Fitting an antibody Fv to a bacterial DsrE family protein

The site on this bacterial DsrE family protein poses a mixed chemical problem. Charged side chains lie alongside nonpolar ones and stretches of accessible backbone, and a binder that covers them must make up for the water it strips from each polar group. Every structure and outcome described here comes from computational prediction, and none has been measured.

The target sequence is: MKLGIIIYSDDPETVWNTFRFALKATEEGELVTVFLTGRGVEADTDVLDTGRFEVNELKRRFLAAGGVLLCCGTCSMTLRGKTPVSASKGGLKDMLDIIRDSDRVLTF

The starting Fv is: VH: QVQLVQSGAEVKKPGASVKVSCKAFGYTFTNYYMHWVRQAPGQGLEWVGWIVIEVDAARYAQKFQGRVTMTRDTSISTAYMELSRLRSDDTAVYYCARPEDKRHLLILRYWGQGTMVTVSS VL: DIQMTQSPSSVSASVGDRVTIACQASQSISKSLNWYQQRPGKAPQLLIYKASTLLSGVPSRFSGSGSGTDFTLTINSLQPEDFATYYCQQDVKVPLTFGGGTKLEIK

The two are predicted to dock like this:
């Protein structure tokens, strides 16, 4: 299955659970693309990595397992002045392409 | 133009190892995964695995788990596949292949010319 | 793993003929099917992706169709350069899997 995941939330527990699920799906052989948009771009900064919710470790494992991670350049750089750490820069065209190409799309 | 150039043919004894190289041209090497696919003489195509070039992490088909290692050297835009404990049924042409784009990982657009590996006693 | 079955395993045809090659997946793969051409002694070359989308530069005599489990590659008005082996491949799941191939031979 091709799975698209849009993360809009900046809530640490929400983002942490989303990457736990994304990693599990990738390990099971699914093709998973995560797109960070809106406040969700904070998932690819140092802000959301808490002692209990280790978001950066899950992102690293997701990428190493073959997951694809994109982030909205406008939302991170233009609106927040932050440079993505692990995500490739993307835009609205990439988000549209993920939606068109995926068998399922989930938003968080 | 995107081009993948592989190392030359190899002849090996059973139990030996072989390391095949795939040098990439015409694109940003770290932006794309690299696949390895093999083809035994007169037979179909078999996926060996892929390497996520940017993070140096690989995933292998279960059949090859424990015998294959995929690596890369980003300074020379070269991917490698090493297969150990060779058997006669490892005799095949080994291809490297690059995806069509960064989001569509399993559409294999660009292929190397292939490297013949012959394992004979 | 998703098994891909091609038929026929070989076909003999003449220049100008129309040929149809079938591919079947062991489970639904929606439109996530790719077709490759391999000429003797050469690497495979992508022809069609997403079941029916021709790669830029592929002649319009090639067409693909199907969805779910049943897919077809059609070559209209065969040319001498079309005599090759054709492979289907699913792209929904790891491990990547290919059909057994269909060898198209000149009559």
């Amino acid at each position: 299955m091709k799975l698209g995941i849009i993360i809009y939330s900046d809530d640490p527990e929400t983002v942490w659970n989303t990457f736990r699920f994304a990693l599990k799906a990738t390990e099971e052989g699914e093709l998973v693309t995560v797109f960070l948009t809106g406040r969700g771009v904070e998932a690819d900064t140092d802000v959301l990595d808490t002692g209990r919710f280790e978001v950066n470790e899950l992102k690293r494992r997701f990428l190493a397992a073959g997951g694809v991670l994109l982030c909205c350049g406008t939302c991170s750089m233009t609106l927040r002045g932050k440079t993505p750490v692990s995500a490739s820069k993307g835009g609205l065209k990439d988000m549209l392409d993920i939606i068109r190409d995926s068998d399922r799309v989930l938003t968080f | 133009q995107v081009q993948l150039v592989q190392s030359g043919a190899e002849v090996k004894k059973p139990g030996a190892s072989v390391k095949v190289s795939c040098k990439a041209f015409g694109y940003t090497f770290t932006n794309y995964y690299m696949h390895w696919v093999r083809q035994a003489p007169g037979q179909g195509l078999e996926w060996v695995g892929w390497i996520v070039i940017e993070v140096d992490a690989a995933r292998y088909a279960q059949k090859f788990q424990g015998r294959v290692t995929m690596t890369r050297d980003t300074s020379i835009s070269t991917a490698y596949m090493e297969l150990s404990r060779l058997r006669s049924d490892d005799t095949a042409v080994y291809y490297c292949a690059r995806p069509e784009d960064k989001r569509h990982l399993l559409i294999l657009r660009y292929w190397g010319q292939g490297t013949m590996v012959t394992v004979s006693s | 793993d998703i098994q891909m079955t091609q038929s026929p395993s070989s076909v003999s045809a003449s220049v100008g003929d129309r040929v149809t090659i079938a591919c079947q997946a062991s489970q639904s793969i929606s439109k996530s099917l790719n077709w490759y051409q391999q000429r003797p002694g050469k690497a495979p070359q992508l022809l069609i992706y997403k079941a029916s989308t021709l790669l830029s530069g592929v002649p319009s005599r090639f067409s693909g169709s199907g969805s779910g489990t049943d897919f077809t590659l059609t070559i209209n008005s065969l040319q001498p350069e079309d005599f090759a082996t054709y492979y289907c491949q699913q792209d929904v799941k790891v491990p990547l899997t290919f059909g057994g191939g269909t060898k198209l031979e000149i009559k």

Binder residues are marked VH or VL and numbered sequentially along each chain, without an antibody numbering scheme. Each trial is made on the running best, which at first is the starting Fv.

Trial 1. Were the binder to carry VH Y33E, how would it fare against the target relative to the running best?

Prediction: Likely far worse. VH Tyr33, in CDR-H1, rests against target Gly66 and hydrogen-bonds to the backbone of Gly66 and Gly67. With glutamate there, the complex cannot be modelled reliably. Plausibly, a carboxylate is costly to bury beside backbone that offers no positive charge in return. The mutation is dropped.

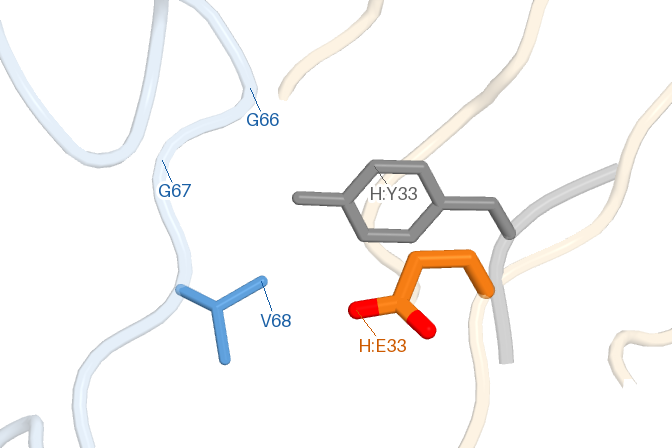
VH Y33E near target Gly66, Gly67 and Val68, with the old side chain gray, the new one orange and target residues blue. These views use one predicted model apiece and draw its polar contacts as dashes; a bond that most other predictions lack is treated as absent in the text.

Trial 2. Gain, loss or no change from VH Y33D?

Prediction: A large loss. Aspartate replaces the same tyrosine, and again no dependable binding arrangement emerges. Acids of two lengths fare alike, which suggests that their shared charge suits this position poorly. VH Tyr33 stays.

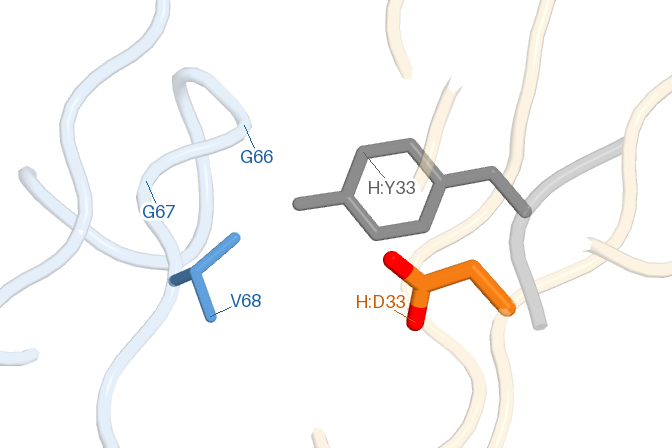
VH Y33D with target Gly66, Gly67 and Val68.

Trial 3. Do VH V55L and VH R103T together make this Fv a weaker binder?

Prediction: Yes, much weaker. VH Val55, in CDR-H2, only grazes target Leu63 and Ala64, whereas VH Arg103, in CDR-H3, lies against target Leu70 and forms salt bridges with Asp94 and Asp97. The double mutant cannot be placed with confidence. Losing the arginine's charge and reach is a reasonable explanation, but neither mutation is tested alone. Both are dropped.

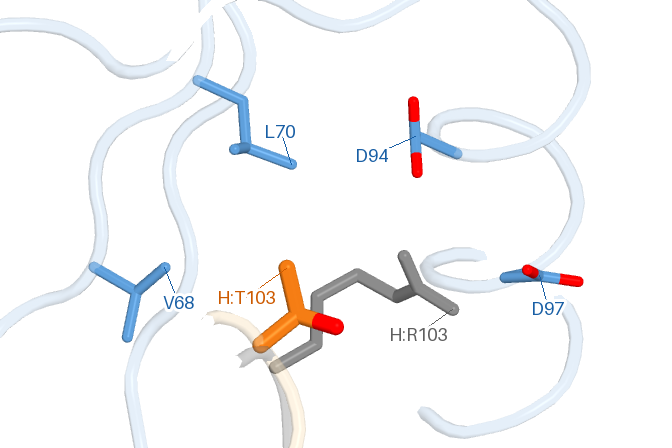
VH R103T with target Val68, Leu70, Asp94 and Asp97.

Trial 4. Does VH V55Y leave binding intact?

Prediction: Yes, and it improves it greatly. Where valine scarcely reaches target Leu63 and Ala64, tyrosine settles against both. The larger ring probably covers nonpolar helix surface that valine leaves open. Elsewhere, VL Lys93 gains a hydrogen bond to the backbone of target Glu28. This variant becomes the running best.

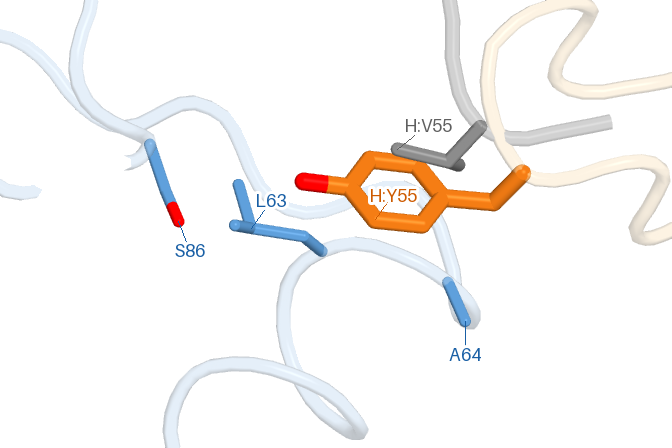
VH V55Y with target Leu63, Ala64 and Ser86.

Trial 5. Does the VH N31D variant hold on to the target more tightly?

Prediction: Seemingly not; its grip stays similar. Neither asparagine nor aspartate at this CDR-H1 position keeps a lasting contact with the target, so the added charge apparently has little to act on. The running best is unchanged.

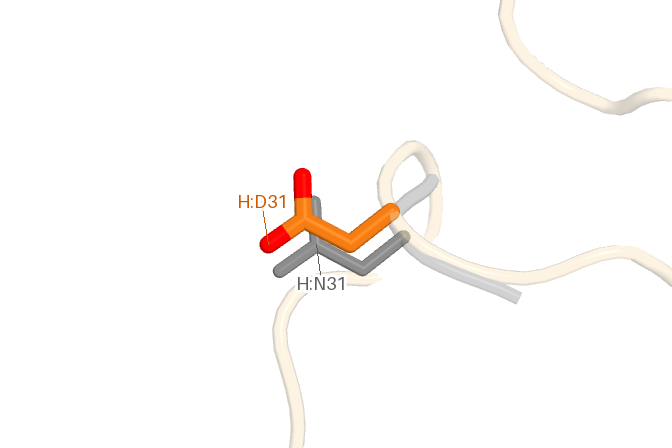
VH N31D, with no target residue close enough to be drawn.

Trial 6. Does the VH R59H variant represent an improvement in binding?

Prediction: No, a regression. VH Arg59, in CDR-H2, hydrogen-bonds to the backbone of target Thr26 and Glu27. Histidine instead bonds to the backbone of target Ala64 and leans on Ala65, while VL Lys93 loses its bond to target Glu28. Arginine is long and well suited to donating hydrogen bonds to carbonyls, and the substitute contacts seem not to compensate. VH Arg59 stays.

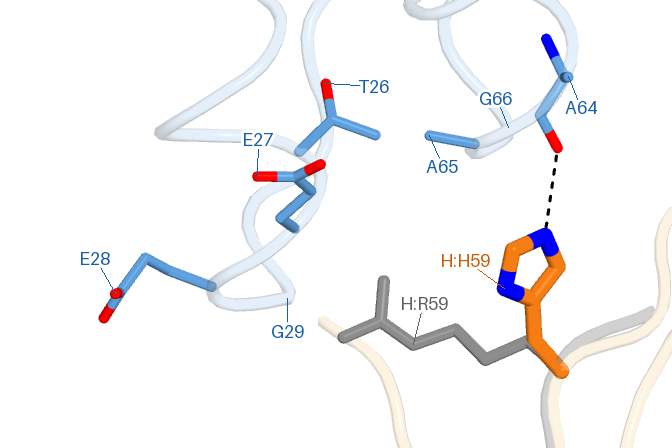
VH R59H with target Thr26 to Gly29 and Ala64 to Gly66.

Trial 7. Were the binder to carry VL K93R, how would it fare relative to the running best?

Prediction: Likely better. VL Lys93, in CDR-L3, forms a salt bridge with target Glu30 and a hydrogen bond to the backbone of Glu28. Arginine keeps both and also lies against target Gly29. Its broad, flat guanidinium group may fit this loop more closely while supplying the same charge. The mutation is carried forward.

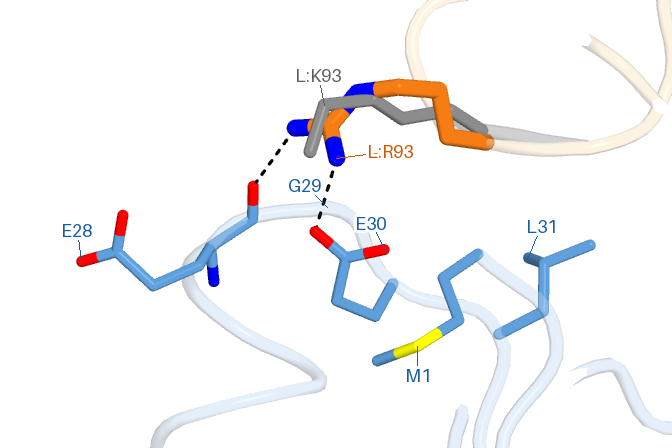
VL K93R with target Met1, Glu28, Gly29, Glu30 and Leu31.

Trial 8. Gain, loss or no change from VH Y55N?

Prediction: A large loss. VH Tyr55 covers target Leu63 and Ala64, and the asparagine variant yields no trustworthy model of the complex. A short polar amide is presumably a poor partner for these hydrocarbon side chains. The tyrosine is retained.

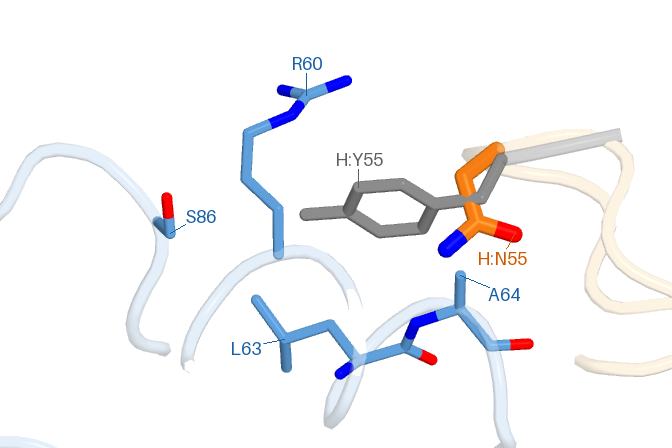
VH Y55N laid onto the earlier design's pose, with target Arg60, Leu63, Ala64 and Ser86.

Trial 9. Do VH Y33E and VL R93N together make this Fv a weaker binder?

Prediction: Yes, much weaker. The pair removes the tyrosine that meets target Gly66 and the arginine that engages Glu28, Gly29 and Glu30, leaving the Fv's placement uncertain. VH Y33E is very damaging alone in trial 1 and could suffice here, so the share due to VL R93N is unknown. Neither is kept.

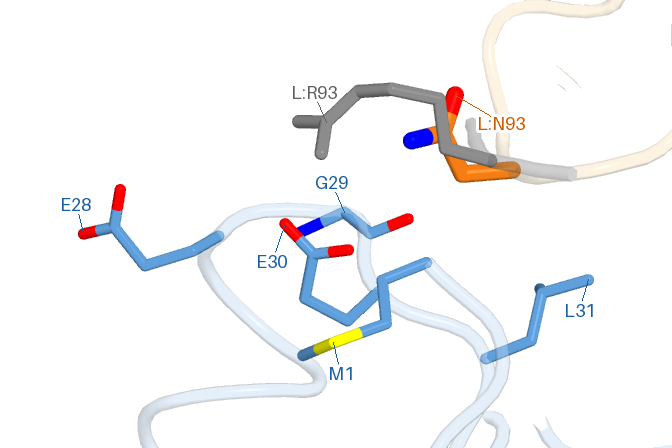
VL R93N laid onto the earlier design's pose, with target Met1 and Glu28 to Leu31.

Trial 10. Does VH Y33H leave binding intact?

Prediction: Yes, essentially untouched. In the running best, VH Tyr33 sits against target Gly66 and bonds to its backbone, while histidine merely brushes it. Those contacts therefore look dispensable, which supports the idea that the acids fare badly because of the charge they introduce. The running best stays as it is.

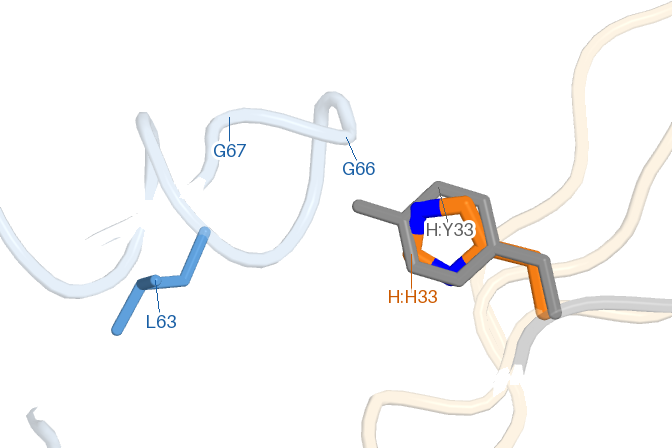
VH Y33H with target Leu63, Gly66 and Gly67.

Trial 11. Does the VL L96T variant hold on to the target more tightly?

Prediction: Seemingly yes. Neither leucine nor the smaller, more polar threonine makes a persistent target contact from this CDR-L3 position, so the contacts do not explain the gain. An indirect effect on loop shape is possible. The mutation joins the running best.

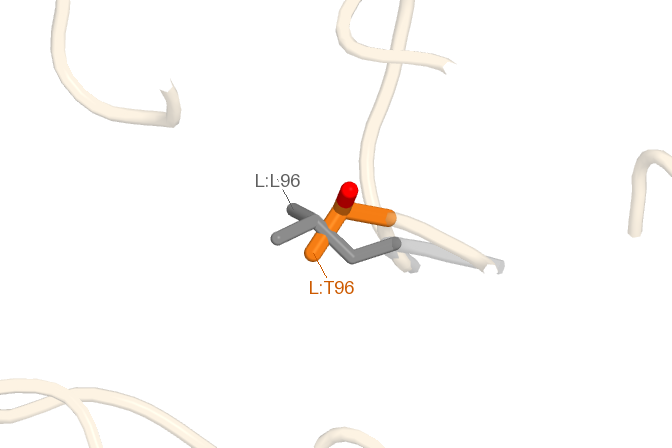
VL L96T, with no target residue near enough to be drawn.

Trial 12. Does the variant with VH N31D and VH Y33M represent an improvement in binding?

Prediction: Yes, an improvement. VH position 31 still has no stable contact, and methionine gives up the tyrosine's hydrogen bond and packing at target Gly66 without a lasting replacement. Again the contacts offer no explanation. VH N31D alone is neutral in trial 5, but in an earlier background, and VH Y33M is never tested alone, so the gain belongs to the pair. Both are carried forward.

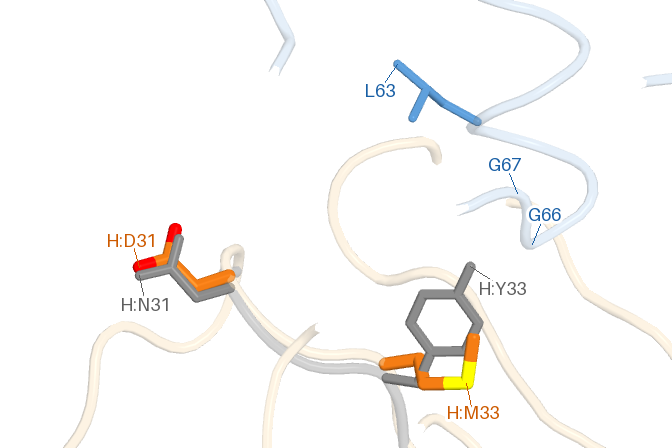
VH Y33M and VH N31D with target Leu63, Gly66 and Gly67.

Trial 13. Were the binder to carry VH Y55V, how would it fare relative to the running best?

Prediction: Likely worse. VH Tyr55 now spans target Arg60, Leu63 and Ala64, whereas valine reaches only Ala64. Together with trials 4 and 8, this suggests that the helix favors a broad packing surface, which neither a small hydrocarbon nor an amide provides. The tyrosine stays.

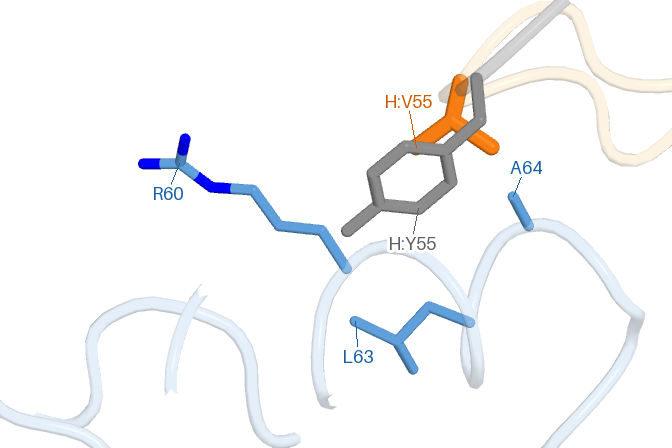
VH Y55V with target Arg60, Leu63 and Ala64.

Trial 14. Gain, loss or no change from VH V52Y with VH K102W?

Prediction: A large loss. VH Val52, in CDR-H2, skims target Leu63, Ala64 and Gly66, and VH Lys102, in CDR-H3, lightly meets target Val68 and Ser88. The new tyrosine presses on target Leu63 and Gly66, and the tryptophan on Val68, Leu70 and Ser88. VH Met33 also gains contact with target Gly66, while VH Tyr55 loses target Arg60. These mostly added contacts do not account for so large a loss. The bulky rings may strain the loops, but neither can be blamed individually. Both are dropped.

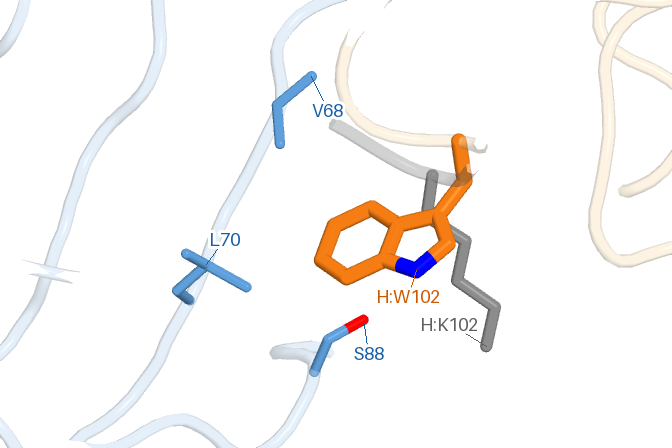
VH K102W with target Val68, Leu70 and Ser88.

Trial 15. Does VL R93A make this Fv a weaker binder?

Prediction: Yes, weaker. Alanine forfeits the salt bridge with target Glu30, the backbone bond to Glu28 and the close fit against Gly29, leaving only glancing contact with Met1, Gly29 and Leu31. A long, positive side chain appears to matter beside this acidic stretch. VL Arg93 stays.

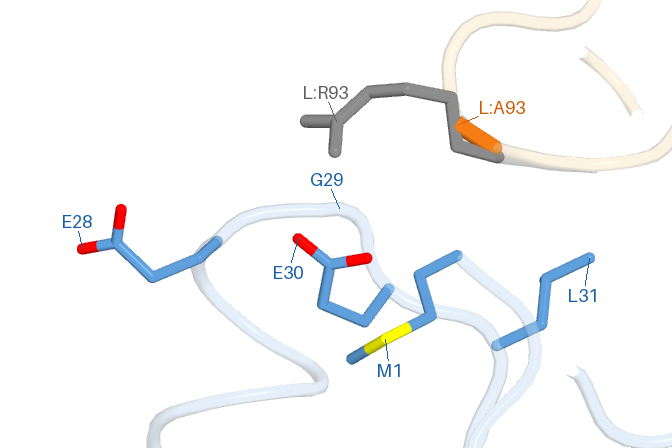
VL R93A with target Met1, Glu28, Gly29, Glu30 and Leu31.

Trial 16. Does VL V92N leave binding intact?

Prediction: Yes, essentially untouched. VL Val92, in CDR-L3, nestles against target Met1 and shares a backbone-to-backbone hydrogen bond with it. Asparagine keeps that bond and trades the packing for hydrogen bonds to the target's Met1 backbone and Asp103. VL Ser30 also gains a bond to target Asp103. The new bonds may only repay the lost packing and the cost of shedding water. The mutation is not adopted.

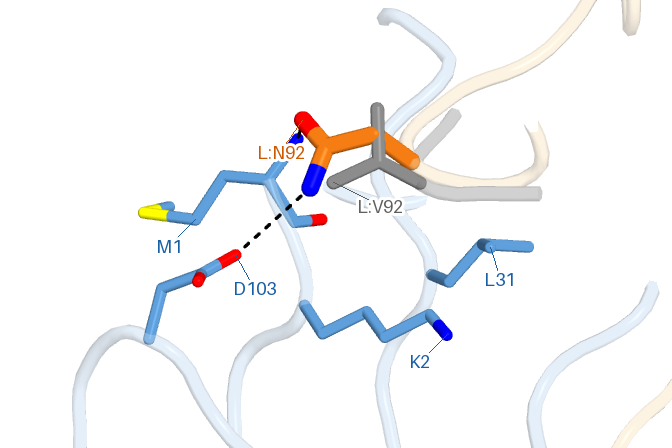
VL V92N with target Met1, Lys2, Leu31 and Asp103.

The best design overall is the one from trial 12, carrying VH N31D, Y33M and V55Y with VL K93R and L96T. It is predicted to bind far better than the start, and its interface is modelled with confidence.

Its sequence is: VH: QVQLVQSGAEVKKPGASVKVSCKAFGYTFTDYMMHWVRQAPGQGLEWVGWIVIEYDAARYAQKFQGRVTMTRDTSISTAYMELSRLRSDDTAVYYCARPEDKRHLLILRYWGQGTMVTVSS VL: DIQMTQSPSSVSASVGDRVTIACQASQSISKSLNWYQQRPGKAPQLLIYKASTLLSGVPSRFSGSGSGTDFTLTINSLQPEDFATYYCQQDVRVPTTFGGGTKLEIK

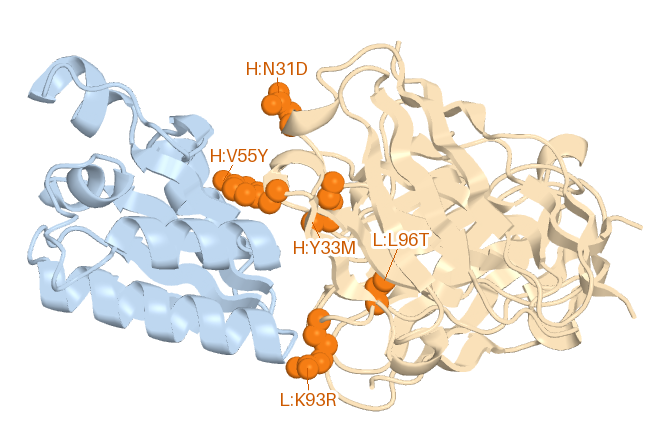
The whole final complex, with the target pale blue, the binder pale orange and the side chains that differ from the start as orange spheres.

The predictions favor a binder that combines aromatic packing with long, positive side chains. At VH 55 they prefer tyrosine, lying across target Arg60, Leu63 and Ala64. At VL 93 they prefer arginine to both lysine and alanine for engaging target Glu28 to Glu30, and at VH 59 they prefer arginine, bonded to the backbone of target Thr26 and Glu27, to histidine. VH Arg103 meets target Leu70 and Asp97 and probably matters too, though it is changed only within a pair.

Other modelled contacts are untested by mutation. VL Asp91 and Ser32 engage target Lys2, and VL Lys50 and VH His104 engage target Asp101. VH Ala57, Leu105 and Leu106 cover target Ala64, Val68 and Leu31 respectively, and VL Val94 pairs its backbone with that of target Gly29. A similar backbone bond joins VL 92 to target Met1, where valine and asparagine serve about equally.

The predictions disfavor an acid at VH 33, although tyrosine, histidine and methionine are all accommodated there. They also disfavor small side chains at VH 55, shortening the interface arginines, and placing large aromatics at VH 52 and VH 102 together, even though those rings add contact with the target.